# Design review: a nanobody against a Leptospiraceae (2Fe-2S) ferredoxin domain-containing protein

Target sequence: MENYYESHIFVCENQREPGKRISCGNQNSLEIRNYLKSEVKGRGLSKKIRINSSGCLDRCEEGPVLVAYPKGDWFCIHNLEEAERFLENYVYSENKESISNLELKKTRE

Starting nanobody, numbered sequentially like the target: QVQLVESGGGSVQAGGSLRLSCAASGSTISTYAMAWFRQAPGKGREGVAVIVVRPRYADAVKGRFTISQDNAKNTLYLQMNSLKPEDTAMYYCAAVPLGKYQSGSLSPEPFDYWGQGTQVTVSS

Predicted starting complex, target first:
């Protein structure tokens, strides 16, 4: 089955108000999404790989999360090094096992 | 289909530096995993460095060699510092489409496209 994008990635950019609980991912999520998008665009892959921002994905307590389709895989990406590993090992190649420490459960259990 | 041509090889004394270039044509290198390999006489072809998002190096060259690519010039580079006689080899530029590359691999078998090589000779 062909999809419109080979990889479609949604990065949570949910932010909490100042003075409330600190979300470790709010500013990092924007930086991470911008990095992912810039790297993909710089390689000329934007027609195959789409990086979108999203609001809350109902997993904000697990840190800065993203979900990748069509497989429905979830990841927590805290910094640019982890974003680099995500691109290299998941998006550009099929080496998900090497970044299993970044992967979150796909199901509610 | 990408065509690769290496240059910048030569003879140098131990401790010296060389910079290799790999000019690509026929396709943009931005859609490939790019790598340098080397082959010493009587030995198999061994991986030196590969770059996808971040560079990776063979242990023998870490801290001395730097792989980089300039997508605007369609060129891959290898800066080789602190050269040792053991670095003497024919150096090859290689490419494989990103979707075929197994991340972390310095093995030559996955690579589809190769240059002719450029000789590096390091004397004591």
């Amino acid at each position: 089955m062909e999809n419109y994008y080979e990889s479609h990635i949604f990065v949570c950019e949910n932010q909490r108000e100042p003075g409330k609980r600190i979300s470790c991912g709010n500013q990092n999520s924007l930086e991470i999404r911008n990095y992912l998008k810039s790297e993909v665009k710089g390689r000329g892959l934007s027609k195959k790989i789409r990086i979108n921002s999203s609001g809350c994905l109902d997993r904000c307590e697990e840190g800065p999360v993203l979900v990748a389709y069509p497989k429905g895989d979830w990841f927590c990406i805290h910094n640019l090094e982890e974003a680099e590993r995500f691109l290299e090992n998941y998006v550009y190649s099929e080496n998900k096992e090497s970044i299993s420490n970044l992967e979150l459960k796909k199901t509610r259990e | 289909q990408v065509q690769l041509v290496e240059s910048g090889g030569g003879s140098v004394q131990a401790g010296g530096s060389l910079r290799l270039s790999c000019a690509a044509s026929g396709s943009t290198i931005s859609t490939y995993a790019m790598a340098w390999f080397r082959q010493a006489p009587g030995k198999g072809r061994e991986g030196v460095a590969v770059i996808v998002v971040r560079p990776r190096y063979a242990d023998a060259v870490k801290g001395r060699f730097t792989i980089s690519q300039d997508n605007a010039k369609n060129t891959l580079y290898l800066q080789m510092n602190s050269l040792k006689p053991e670095d003497t080899a024919m150096y090859y530029c290689a490419a494989v489409p990103l979707g075929k590359y197994q991340s972390g691999s310095l093995s030559p078998e996955p690579f589809d496209y190769w240059g002719q090589g450029t000789q590096v000779t390091v004397s004591s």

All structures here were predicted, and every verdict on binding was computed from them rather than measured.

## 1. Position 103

The binder bearing alanine in place of Ser103 was predicted to perform like the incumbent, the starting design. In CDR3, the serine had hydrogen-bonded to target Glu88 and Asn89, whereas alanine only rested against Glu88. Those bonds seemed dispensable, and the serine stayed.

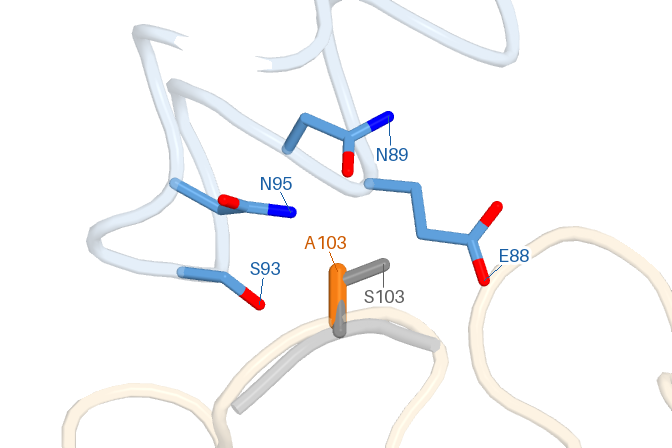
Alanine in place of Ser103 near target Glu88 and Asn89, with the old side chain gray, the new orange and target residues blue. Only one of the repeated predictions is pictured each time, with dashes for its possible hydrogen bonds; the text goes by what most predictions agree on, which may be fewer bonds.

## 2. Position 102

With tyrosine in place of Gln102 in CDR3, the modelled grip neither tightened nor loosened. Glutamine had only grazed target Glu94 and Asn95, and the aromatic ring found no lasting contact. The change was set aside.

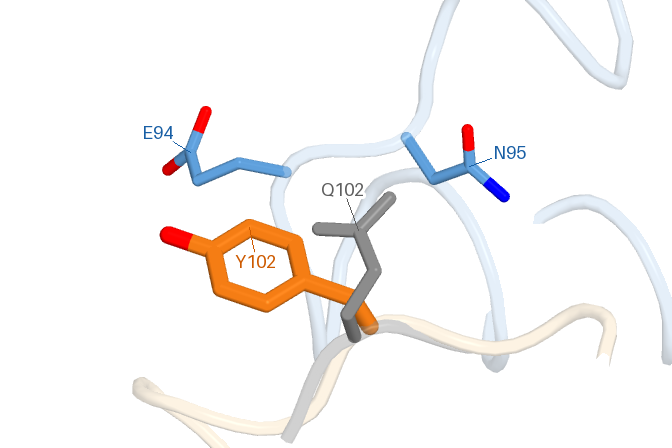
Tyrosine in place of Gln102, with target Glu94 and Asn95.

## 3. Position 31

With proline in place of Thr31 in CDR1, predicted engagement matched the incumbent's. Threonine had brushed target Arg43 and Leu45; proline brushed only Leu45. Binder Arg56 also lost its salt bridge to target Glu88, at no apparent net cost. Threonine remained.

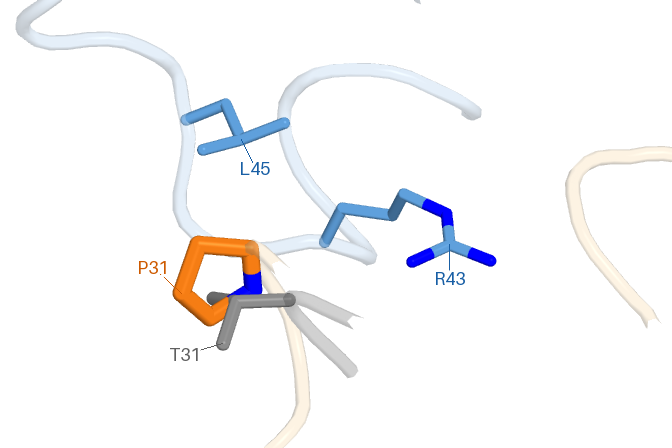
Proline in place of Thr31, with target Arg43 and Leu45.

## 4. Positions 32, 54 and 101

The candidate with tryptophan in place of Tyr32, aspartate in place of Arg54 and lysine in place of Tyr101 modelled as a weaker binder and was dropped. It could not be placed reliably. Previously, Tyr32 had made a backbone hydrogen bond to target Arg43, Arg54 had paired with target Glu81, and Tyr101 had skimmed target Ser93. Reversing the charge beside an acidic helix was a plausible cause, but no change was isolated.

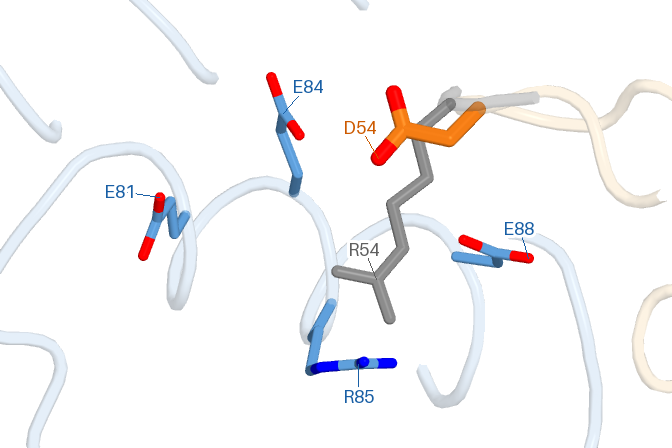
Aspartate in place of Arg54, with target Glu81, Glu84, Arg85 and Glu88.

## 5. Position 98

Tyrosine in place of Leu98 yielded a looser predicted binder. This CDR3 leucine had lain against target Arg43, and the variant had no dependable pose. A larger, rigid ring may not have fitted there, so leucine stayed.

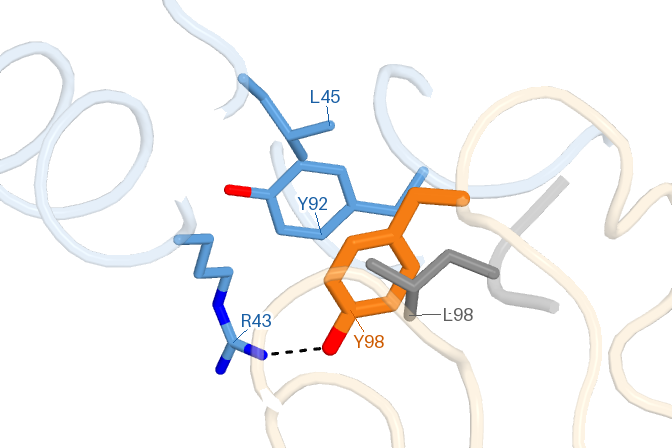
Tyrosine in place of Leu98, with target Arg43, Leu45 and Tyr92.

## 6. Position 54

Lysine in place of Arg54 in CDR2 made no difference to computed engagement. Arginine had formed a salt bridge with target Glu81 while lying against the like-charged Arg85; lysine paired with target Glu84 instead. Either positive side chain apparently found an acidic partner, and arginine was retained.

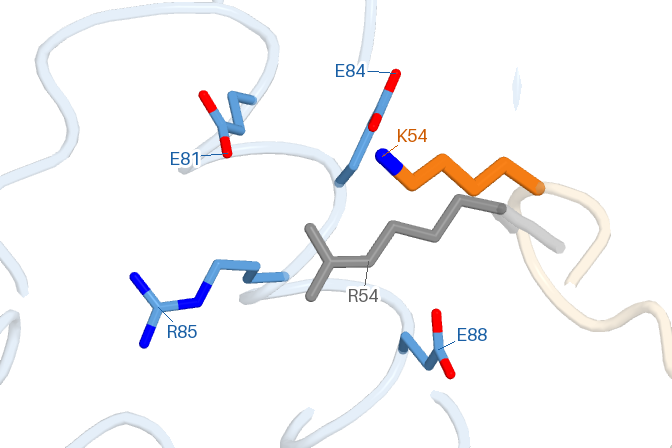
Lysine in place of Arg54, with target Glu81, Glu84 and Arg85.

## 7. Position 54

The binder bearing glutamate in place of Arg54 underperformed the incumbent in prediction and was discarded. Its pose was uncertain. An acid could not replace the salt bridge and was probably repelled by target Glu81, Glu84 and Glu88, which would also fit the aspartate candidate.

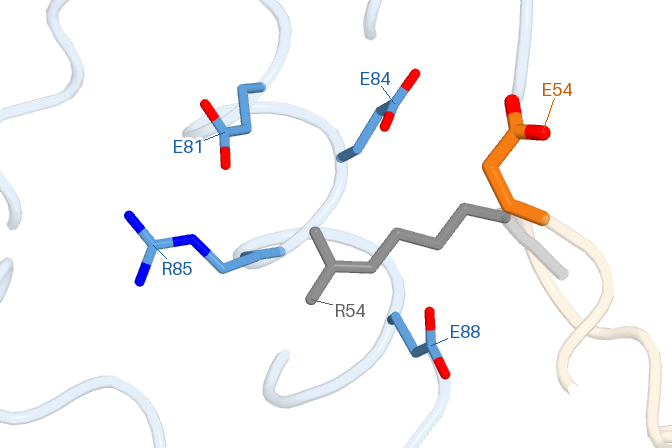
Glutamate in place of Arg54, with target Glu81, Glu84 and Glu88.

## 8. Position 103

With threonine in place of Ser103, the predicted grip held level. Threonine kept the hydrogen bond to target Asn89 and traded the one to Glu88 for packing. Like alanine, it suggested a position tolerant of small side chains. The incumbent stood.

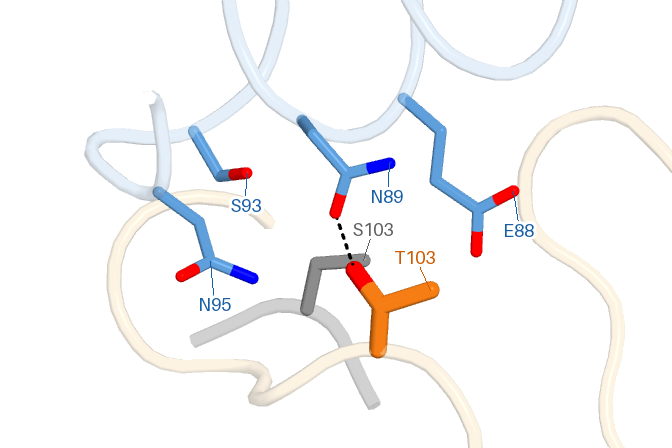
Threonine in place of Ser103, with target Glu88 and Asn89.

## 9. Positions 52, 103 and 104

With isoleucine in place of Val52, threonine in place of Ser103 and asparagine in place of Gly104, predicted engagement improved, and this candidate became the incumbent. Ile52 in CDR2 kept valine's backbone hydrogen bond to target Arg43 and its packing against Glu88, while also reaching Tyr92. Asn104 hydrogen-bonded to target Asn89, where glycine had made no steady contact. Thr103 gave up serine's bonds and only skimmed target Tyr92 and Ser93.

Elsewhere, binder Thr31 settled against target Leu45, and backbone hydrogen bonds formed from binder Arg54 to Glu88 and from binder Gly99 to Tyr92. Binder Tyr32 lost its bond to Arg43. Threonine alone had been neutral, but the gain could not be assigned to any one change.

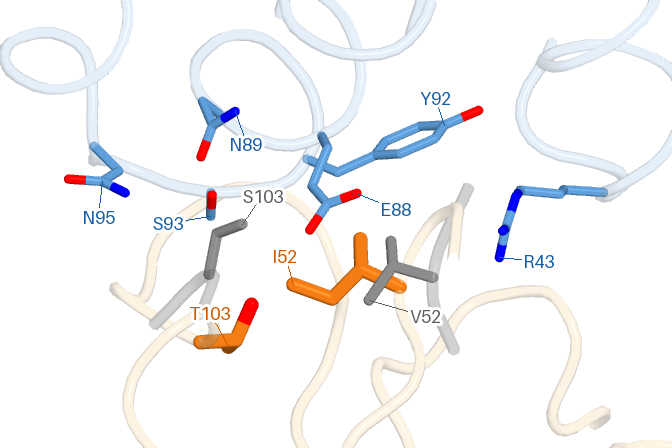
Isoleucine in place of Val52 and threonine in place of Ser103, with target Arg43, Glu88, Asn89 and Tyr92.

## 10. Position 98

The candidate with tryptophan in place of Leu98 modelled as a far weaker binder and was rejected. Leucine had nestled against target Arg43 and Tyr92; tryptophan gave no trustworthy pose. Together with tyrosine, this suggested too little room for an aromatic ring.

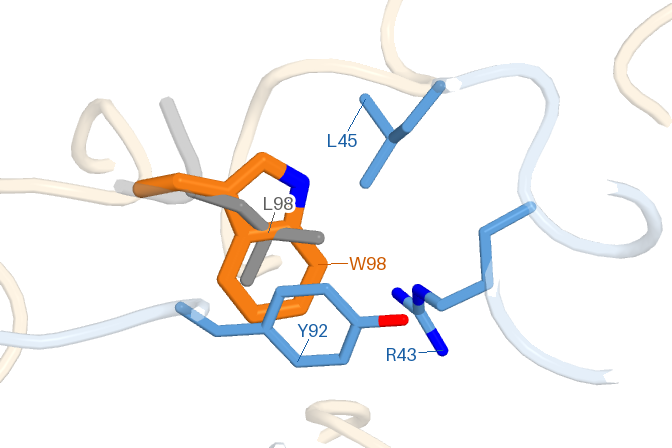
Tryptophan in place of Leu98, with target Arg43, Leu45 and Tyr92.

## 11. Position 52

Phenylalanine in place of Ile52 yielded a much looser predicted binder, with no settled pose. Isoleucine had fitted against target Glu88 and Tyr92, where a ring probably crowded the interface and may have disturbed the backbone bond to Arg43. Isoleucine stayed.

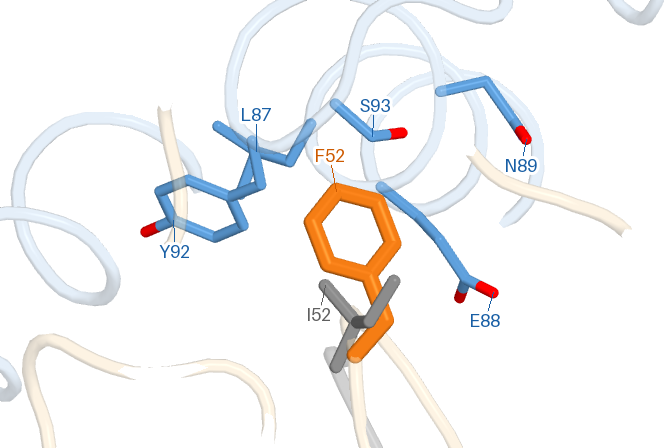
Phenylalanine in place of Ile52, laid onto the earlier design's pose, with target Glu88 and Tyr92.

## 12. Position 30

Threonine in place of Ser30 in CDR1 left computed engagement unchanged. Like serine, it packed against target Arg43 and hydrogen-bonded with it, including to its backbone. The preserved hydroxyl likely explained the tie, and serine was kept.

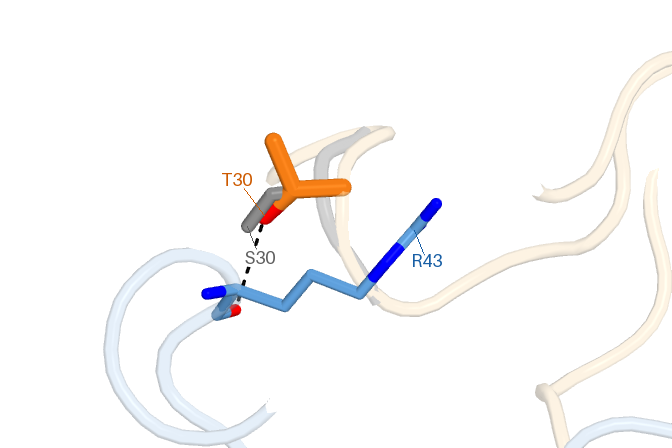
Threonine in place of Ser30, with target Arg43.

## 13. Positions 30, 52 and 98

The binder bearing valine in place of Ser30, threonine in place of Ile52 and valine in place of Leu98 fell far below the incumbent in prediction and was dropped. No reliable pose emerged. All three original residues had contacted target Arg43, and the latter two also Tyr92. Losing the hydroxyl or shrinking either hydrophobic side chain could have been responsible.

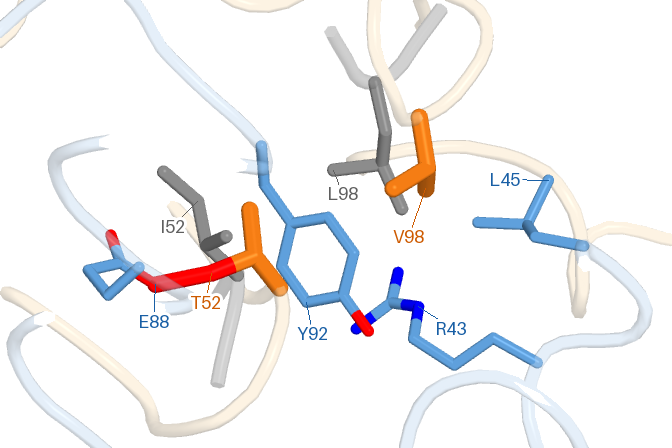
Threonine in place of Ile52 and valine in place of Leu98, with target Arg43, Leu45, Glu88 and Tyr92.

## 14. Position 102

With glycine in place of Gln102, the modelled grip tightened greatly, making this the incumbent. Local contacts explained little: glutamine had grazed target Glu94 and Asn95, and glycine grazed Tyr92, Ser93 and Glu94. However, binder Leu98 gained packing against target Leu45, and binder Asn104 a hydrogen bond to target Glu88. Glycine may have let CDR3 seat itself in a way that neither glutamine nor tyrosine allowed.

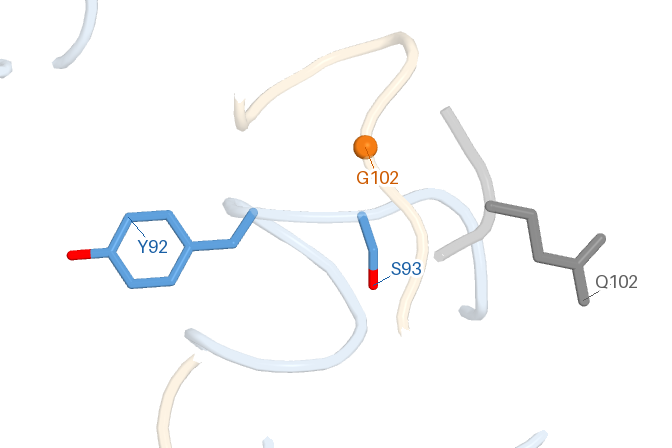
Glycine in place of Gln102, the old binder laid onto the new pose, with target Tyr92 and Ser93.

## 15. Position 53

With proline in place of Val53 in CDR2, predicted engagement was far worse and the pose unresolved. Valine had packed against target Glu84, Glu88 and Tyr92, with a backbone hydrogen bond to Glu88. Proline lacks the amide hydrogen for such a bond and may also have distorted the loop. It was not adopted.

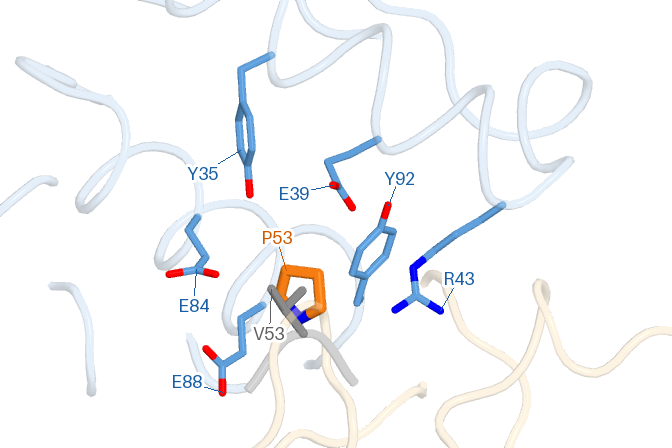
Proline in place of Val53, with target Glu84, Glu88 and Tyr92.

## 16. Position 53

The candidate with isoleucine in place of Val53 modelled as a stronger binder and became the incumbent. It preserved valine's packing and backbone bond while extending to target Glu39 and Leu87. The extra carbon probably filled space between the helices bearing those residues.

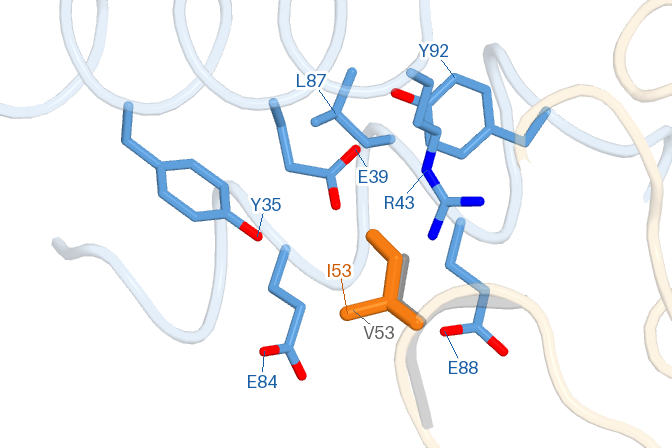
Isoleucine in place of Val53, with target Glu39, Glu84, Leu87, Glu88 and Tyr92.

## 17. Positions 30, 54 and 99

Glutamine in place of Ser30, histidine in place of Arg54 and valine in place of Gly99 together yielded a looser predicted binder, which was not kept. Gln30 bonded to the backbone of target Gly42 rather than that of Arg43 and no longer packed against Arg43, though its own backbone bond survived. His54 replaced arginine's salt bridge to target Glu84 with hydrogen bonds to Glu84 and Glu88. Val99 retained the backbone bond to target Tyr92 and added packing against Glu6, Leu45, Lys48 and Ile49, while binder Asn104 lost its bond to Glu88. The new packing evidently did not rescue the combination, though no single change could be blamed.

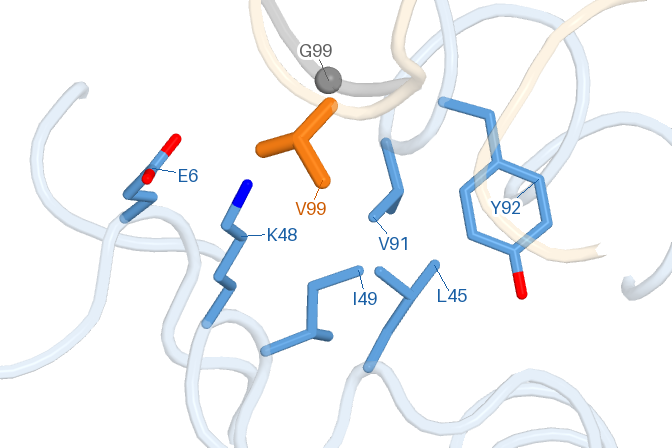
Valine in place of Gly99, with target Glu6, Leu45, Lys48, Ile49 and Tyr92.

## The best design and what the target favored

Candidate 16 was best overall, predicted to bind far better than the start and with a confidently modelled interface. It carried Ile52, Ile53, Gly102, Thr103 and Asn104.

Final sequence: QVQLVESGGGSVQAGGSLRLSCAASGSTISTYAMAWFRQAPGKGREGVAVIIIRPRYADAVKGRFTISQDNAKNTLYLQMNSLKPEDTAMYYCAAVPLGKYGTNSLSPEPFDYWGQGTQVTVSS

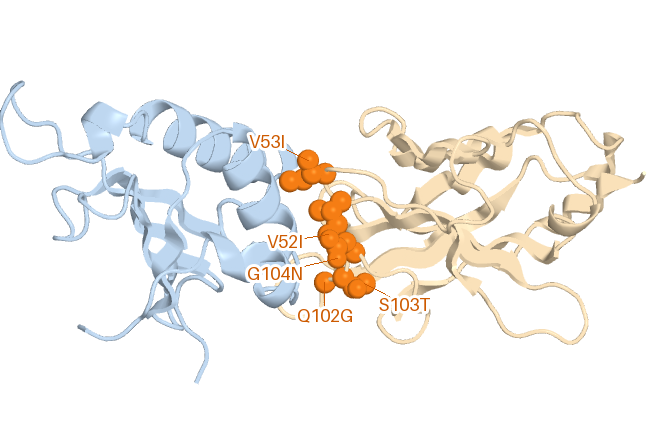
The whole final complex, target pale blue and binder pale orange, with side chains differing from the start as orange spheres.

The predictions favored medium-sized aliphatic side chains at the core: binder Ile52 against target Glu88 and Tyr92, Ile53 reaching Glu39 and Leu87, and Leu98 against Arg43, Leu45 and Tyr92. Around these, they favored a small hydroxyl residue at binder position 30 for target Arg43, and a positive charge at 54 for the acidic helix around Glu84. In CDR3, they favored glycine at 102. In the final model, binder Gly99 and Gly102 bonded backbone to backbone with target Tyr92 and Glu94, and Asn104, never tested alone, hydrogen-bonded to Glu88, Asn89 and Asn95.

Binder positions 31 and 103 tolerated the changes tried. The predictions argued against aromatic rings at 52 or 98, proline at 53 and an acid at 54.